Researcher: A binder for this site on an SRPBCC family protein has to cover aromatic and aliphatic side chains while accommodating the charged groups and backbone around them. Our candidate is a minibinder of 64 residues.

The target sequence is: MRTKTICIGSVFPSTADEIWDKIQHVKTLQYIAYPYATFSPLGNGDMTWKEGKIFKFRFKLFGFLSLGIHTINIMVFDKDALTIYTTESNKTVPVWNHRITMEETSKSSVKYTDEVEIDAGWKTIFVVAWAKMFYRHRQKKWLKILRKNN

The starting binder is: MDIYDFDFSPAAAREFRRLFRAGDEAALARFLYRRLSSTPEGRPAGAFIYRIATDNLRERRRRQ

Predicted structure:
Amino acid sequence: MRTKTICIGSVFPSTADEIWDKIQHVKTLQYIAYPYATFSPLGNGDMTWKEGKIFKFRFKLFGFLSLGIHTINIMVFDKDALTIYTTESNKTVPVWNHRITMEETSKSSVKYTDEVEIDAGWKTIFVVAWAKMFYRHRQKKWLKILRKNN
Amino acid sequence: MDIYDFDFSPAAAREFRRLFRAGDEAALARFLYRRLSSTPEGRPAGAFIYRIATDNLRERRRRQ
């Protein structure tokens, strides 16, 4: 069984504190994922990620193509280490592990990296191709948010 | 839902929205497949989209 890893990084014109302030909200995920993916919460009202908690969403690609329930388990949510690690899954992609790391490279620049492990059996290479586009899209959306705040 | 994609041409975005409003999932999947398959990098992603659409249609027929 082969797990494939994607690693995509950008340098954002921001501080780690600014990115952390935004990334902790479920709304930020919804904004940066749109329109490639939409996440509609099954729970009522907890819109802030918290280490040790499990979040469930109705998950669709491009607003129409359902992948059923997507589960996000927050394994690490550590501001001091500038690291987030989640284990995620849905009926199509049983293994979707996601590590976000940030490194301040200057007072006004942050290296932001999405590192993603995927195992969907024989579908893995196809899911990886989509995921590369998805995470690049997410990082472009981050730039839009952060440039507005300059 | 506003499916706004700044990577789509205005014409492509209009067609996507038209198909989305019509609820035509098969046509939406074909539309996305054609767009993604125009490059070698996008082709496997297009195949993924098409496979999910096929599975969803099969599941829907089973419920009927």

How do they meet?

Modeller: Every structure and outcome here is computed, and none of these binders has been made or measured. The binder's third helix lies against target Leu61, Phe126 and Trp130, while its first two helices meet target Phe62 to Phe64. Each mutant is compared with the working design, the best so far.

Researcher: Binder Ile52, in the third helix, touches target Leu65 and Leu67. What does I52A do?

Modeller: It ranks better and becomes the working design. Alanine keeps only the Leu65 contact, and binder Asp5 now meets target His137. A smaller side chain may let the helix settle more comfortably, though the contacts do not establish that.

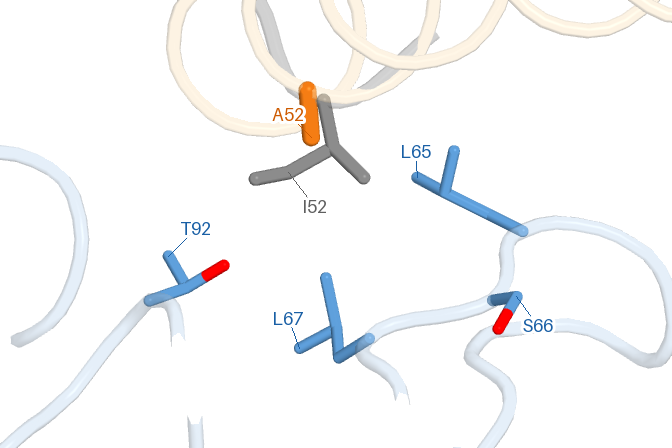
I52A is shown with the old side chain gray, the new one orange, and target Leu65, Ser66, Leu67 and Thr92 blue. Dashes in these pictures mark polar contacts in a single prediction; the description keeps to bonds found in a majority of the models.

Researcher: On the same helix, Ala47 rests against target Phe126. What about A47W?

Modeller: The ranking is about the same, so alanine stays. Tryptophan also touches only Phe126, and binder Asp5 loses target His137. The large ring finds no new partner, which may be why it adds nothing.

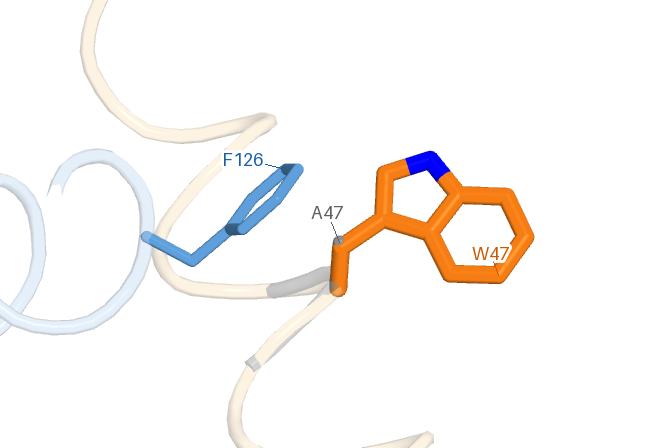
A47W is shown beside target Phe126.

Researcher: Binder Pro44, also in that helix, contacts target Phe126 and Ala129. How does P44L fare?

Modeller: This mutant ranks better and is carried forward. Leucine lies against target Ile125 and Phe126, and the binder shifts, bringing its Phe16 onto target Phe62, Phe64 and Leu65. Some contacts go, including a salt bridge from binder Asp5 to target Lys141. Leucine probably suits this nonpolar patch, and it offers the helix a backbone hydrogen bond donor that proline lacks.

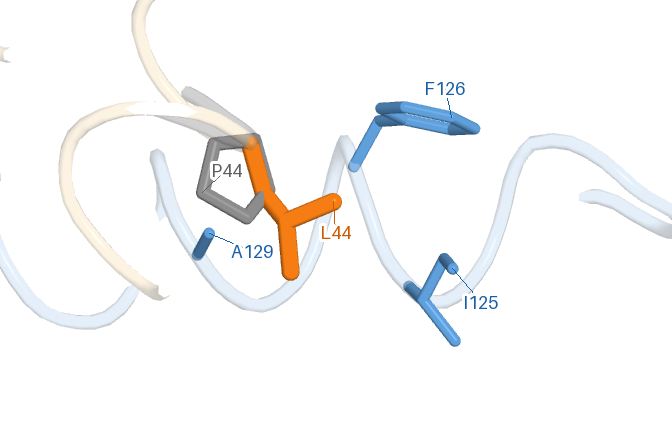
P44L appears with target Ile125, Phe126 and Ala129.

Researcher: In the binder's first helix, Phe20 now touches target Phe64 and Leu65. What happens with F20Y?

Modeller: It ranks worse and is dropped. Tyrosine keeps Phe64 and hydrogen bonds to the backbone of target Gly63, but the binder moves. Its Phe16 loses target Phe62 and Leu65, while its second helix gains contacts. In this design, the new bond apparently does not repay the lost packing.

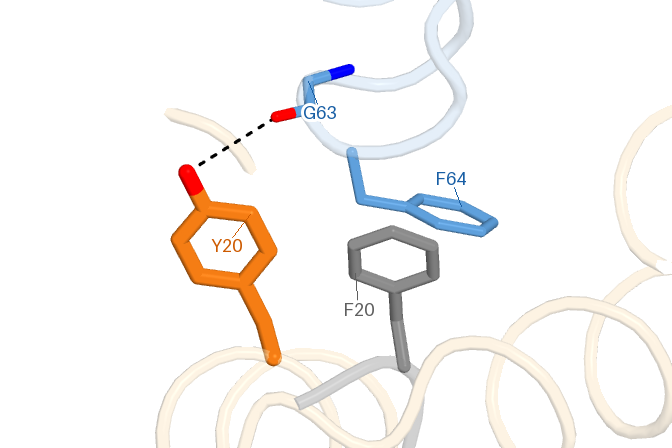
F20Y is shown near target Gly63 and Phe64, with the old binder laid onto the new pose.

Researcher: Binder Asp7, in the opening loop, only grazes target Tyr36. What comes of D7E?

Modeller: The result is a worse ranking, so aspartate remains. Glutamate finds no lasting partner. The binder shifts, its Phe16 losing all three partners while Glu25 and Leu28 of its second helix meet target Phe64. The local contacts do not explain that movement.

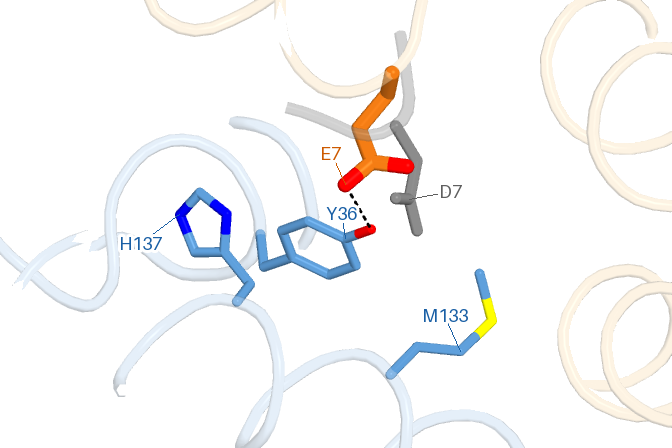
D7E appears with target Tyr36, Met133 and His137.

Researcher: Ser9, in the same loop, has no stable contact with the target. And S9T?

Modeller: That ranks worse and is set aside. Threonine makes no stable contact either, yet the same rearrangement pulls binder Phe16 away. Its branched side chain might alter the loop's preferred shape, but that is a guess.

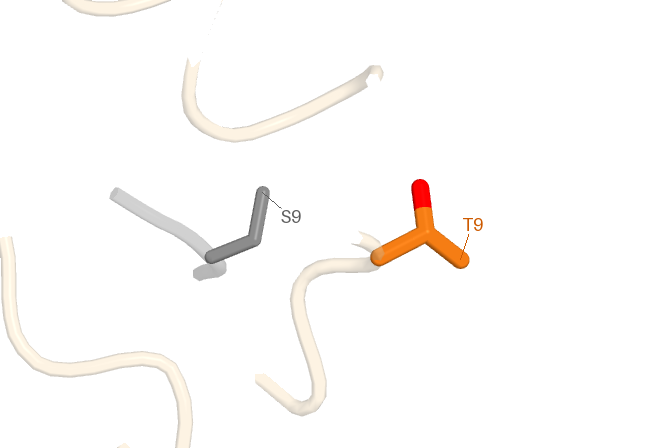
S9T is shown with the old binder laid onto the new pose and no target residue near enough to draw.

Researcher: Near the binder's amino terminus, Asp2 brushes target Lys140. Does D2N matter?

Modeller: The ranking hardly moves, and the working design stands. Asparagine has no persistent contact, which suggests that the charge here contributes little.

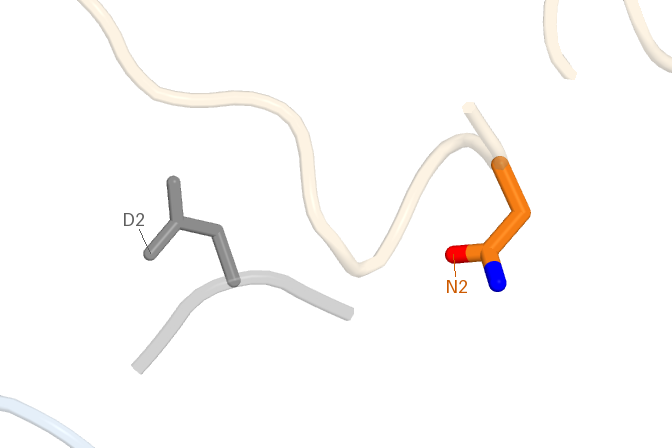
D2N is shown with the old binder overlaid on the new pose and no target residue within drawing range.

Researcher: Binder Phe16, in the first helix, sits against target Phe62, Phe64 and Leu65. Where does F16L land?

Modeller: It ranks far worse, so phenylalanine stays. Leucine holds no steady contact, binder Arg17 loses target Phe64, and the second helix moves onto the patch. In this design, the smaller side chain seems unable to keep the first helix seated.

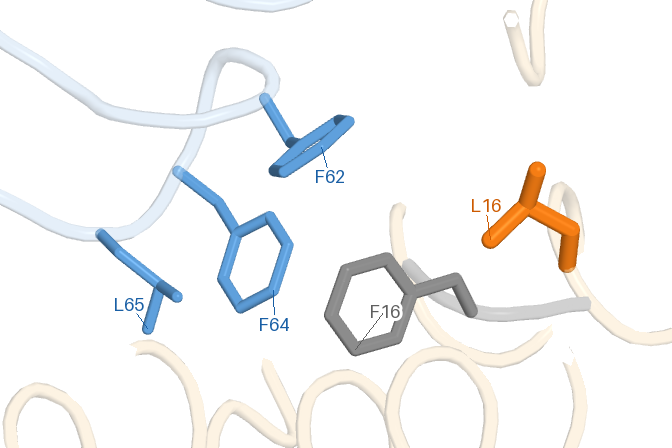
F16L appears with target Phe62, Phe64 and Leu65.

Researcher: Glu41, in the binder's third helix, touches target Ala129 and forms salt bridges with target Lys132 and Arg136. What does E41D give?

Modeller: A far worse ranking, and it is not kept. Aspartate retains Ala129 and the Lys132 bridge but loses Arg136, and binder Phe16 leaves its patch as the pose changes. The charge is unchanged, so the likely issue is reach: aspartate is one methylene shorter.

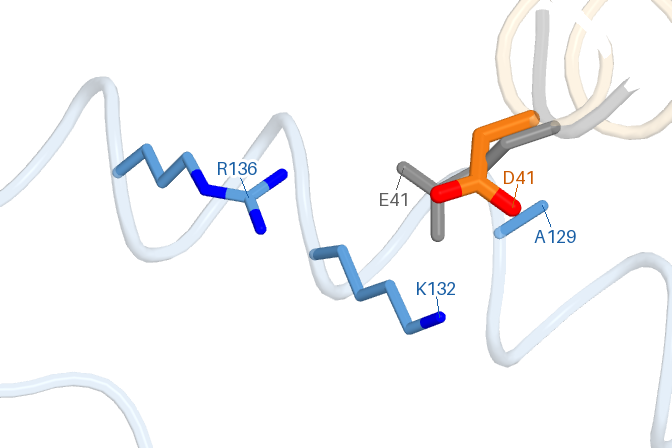
E41D is shown with target Ala129, Lys132 and Arg136.

Researcher: Further along that helix, Phe48 nestles among target Leu61, Thr92, Phe126, Val127 and Trp130. How about F48Y?

Modeller: The mutant ranks worse and is discarded. Tyrosine keeps the nonpolar partners and hydrogen bonds to Thr92, but the binder shifts and its Phe16 again disengages. Fitting a hydroxyl into this mostly nonpolar pocket may cost more than the bond returns.

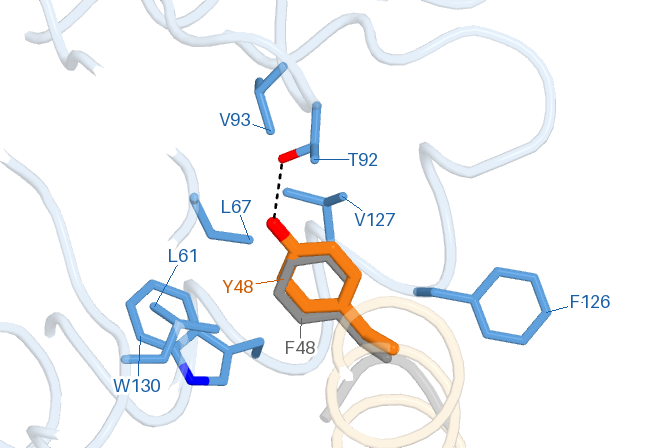
F48Y appears among target residues including Leu61, Thr92, Phe126, Val127 and Trp130.

Researcher: Neither Phe6 in the binder's loop nor Ala13 in its first helix touches the target consistently. What do F6S and A13V do together?

Modeller: They rank better, and both enter the working design. Binder Val13 now rests on target Pro35, while Ser6 has no steady partner. Valine may give the first helix another foothold, and serine may remove an unused greasy group, but neither replacement can be credited separately.

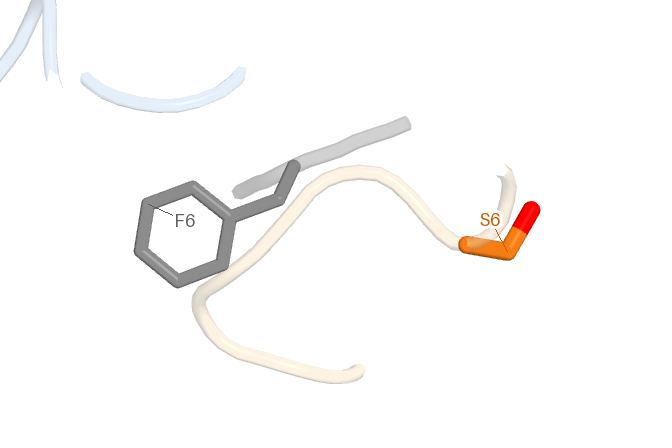
F6S is shown with the old binder laid onto the new pose and no target residue close enough to draw.

Researcher: Binder Tyr4, in the loop, lies against target Tyr34. What is the effect of Y4V?

Modeller: The two rank about level, so tyrosine is retained. Valine loses the contact, suggesting that this aromatic pairing carries little of the predicted binding.

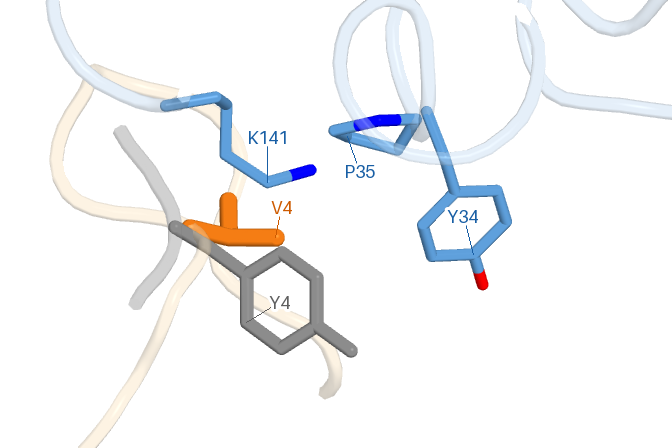
Y4V appears with target Tyr34, Pro35 and Lys141.

Researcher: Binder Asp7 still skims target Tyr36, and Ser9 still lacks a partner. What if D7E and S9T are combined now?

Modeller: The ranking is essentially unchanged, and neither is adopted. Neither new side chain makes a lasting contact, and the pose holds. Each ranks worse alone in the earlier design, so the binder with Ser6 and Val13 may be more tolerant, or the two replacements may offset each other.

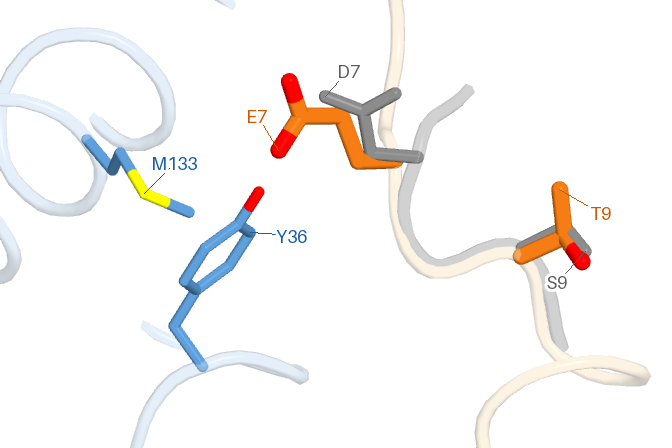
D7E and S9T are shown with target Tyr36 and Met133.

Researcher: And D7E alone in this design, at that same light contact with target Tyr36?

Modeller: It ranks about the same, leaving aspartate in place. Glutamate grazes Tyr36 much as aspartate does. Its tolerance therefore does not need S9T, which points to the F6S and A13V pair.

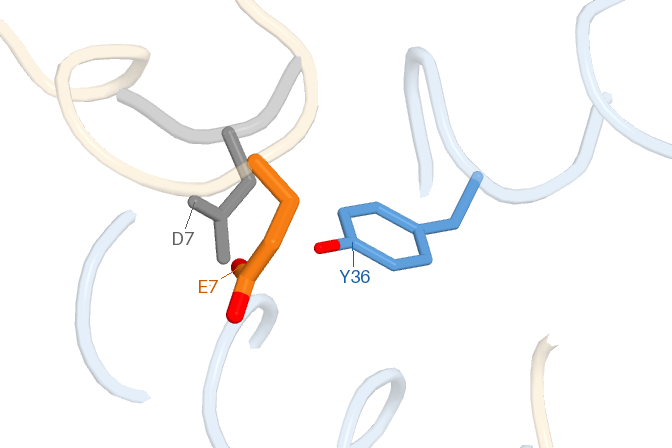
D7E is shown beside target Tyr36.

Researcher: Binder Phe20 still lies on target Phe64 and Leu65. How does F20Y do in this background?

Modeller: There is no real change in rank, and phenylalanine stays. Tyrosine now keeps both contacts without moving the binder. Either ring seems to serve as long as the first helix stays seated.

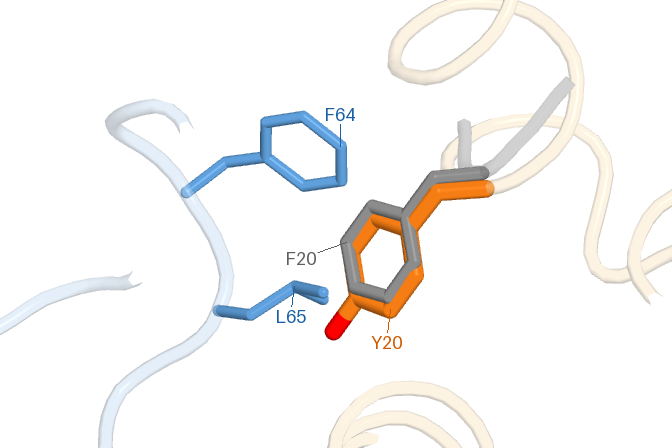
F20Y appears with target Phe64 and Leu65.

Researcher: Binder Phe16 contacts target Phe62, Phe64 and Leu65, and its neighbor Arg17 leans on Phe64. What about F16Y with R17I?

Modeller: That mutant ranks far worse and is rejected. Tyrosine trades the packing for a hydrogen bond to the backbone of target Phe62, and isoleucine has no stable contact. The binder shifts, its Val13 losing target Pro35 and its Phe8 losing target Tyr36 and Phe62. A poorly accommodated hydroxyl or the loss of arginine's long chain could be responsible; the pair cannot tell us which.

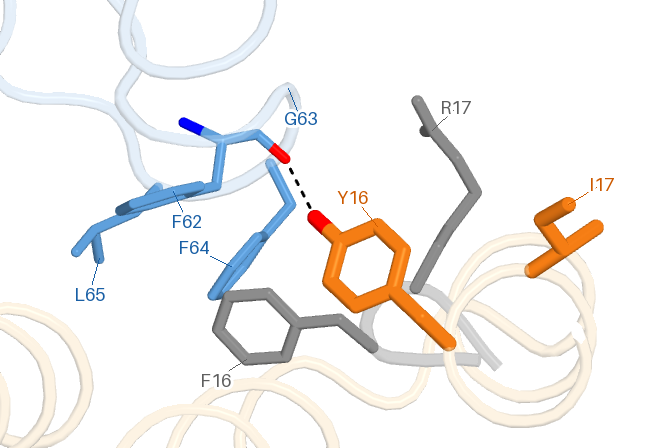
F16Y and R17I are shown with target Phe62, Gly63, Phe64 and Leu65.

Researcher: With binder Phe16 on those same three target residues, what does F16L do in the present design?

Modeller: It comes out about even and is not carried forward. Leucine holds target Phe62 and Phe64, while binder Val13 gains target Phe62 and binder Phe8 gains target Met133. These neighbors plausibly make up for the smaller side chain, support that the earlier design seems to lack.

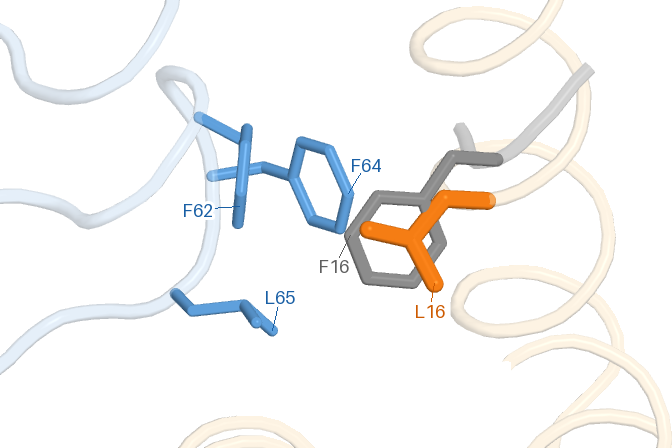
F16L is shown beside target Phe62, Phe64 and Leu65.

Researcher: Binder Glu41 still touches target Ala129 and bridges to target Lys132 and Arg136. What follows from E41I?

Modeller: It ranks far worse, so glutamate remains. Isoleucine touches target Ala129 and Met133, but both salt bridges vanish. The pose changes, with binder Met1 gaining contacts as binder Val13 loses target Pro35. Taken with E41D, this suggests that the position needs both charge and length.

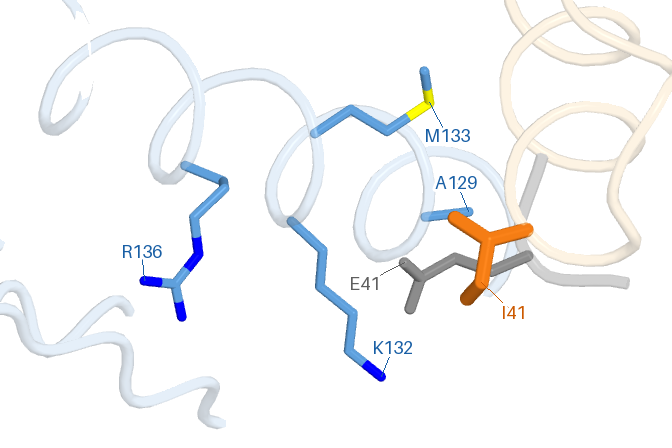
E41I appears with target Ala129, Lys132, Met133 and Arg136.

Researcher: Which design is best overall?

Modeller: The one carrying I52A, P44L, F6S and A13V. It ranks far better than the start, and its interface is predicted with confidence.

Its sequence is: MDIYDSDFSPAAVREFRRLFRAGDEAALARFLYRRLSSTPEGRLAGAFIYRAATDNLRERRRRQ

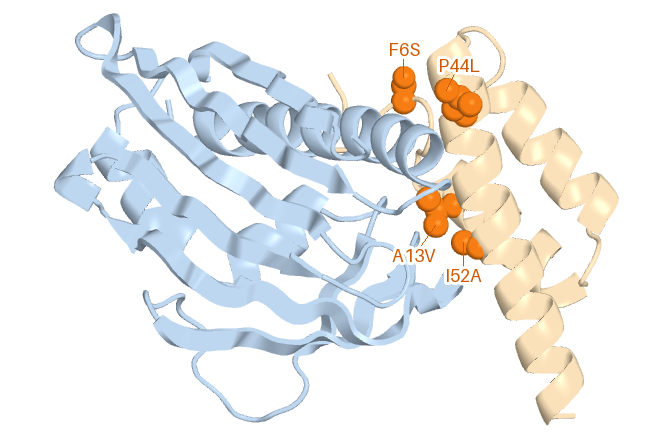
The whole final complex is shown with the target pale blue, the binder pale orange, and the side chains that differ from the start as orange spheres.

Researcher: What does this target want from a binder?

Modeller: The predictions favor covering two nonpolar patches at once. On the binder's third helix, they favor phenylalanine at 48 against target Leu61, Phe126, Val127 and Trp130, leucine over proline at 44, and alanine over isoleucine at 52. Glutamate at 41 reaches both target Lys132 and Arg136, and a shorter or nonpolar replacement ranks far worse.

On the first helix, they favor binder Phe16 and Phe20 over the patch formed by target Phe62, Phe64 and Leu65. Binder Val13, introduced together with Ser6, adds a contact with target Pro35. With that pair present, leucine at 16, tyrosine at 20 and several loop replacements are tolerated, though none improves the ranking.

Extra bulk at binder position 47 brings no predicted gain. The things to avoid are a hydroxyl at 48, the combination of F16Y and R17I, and changes that draw the first helix off its patch, even when they add a hydrogen bond.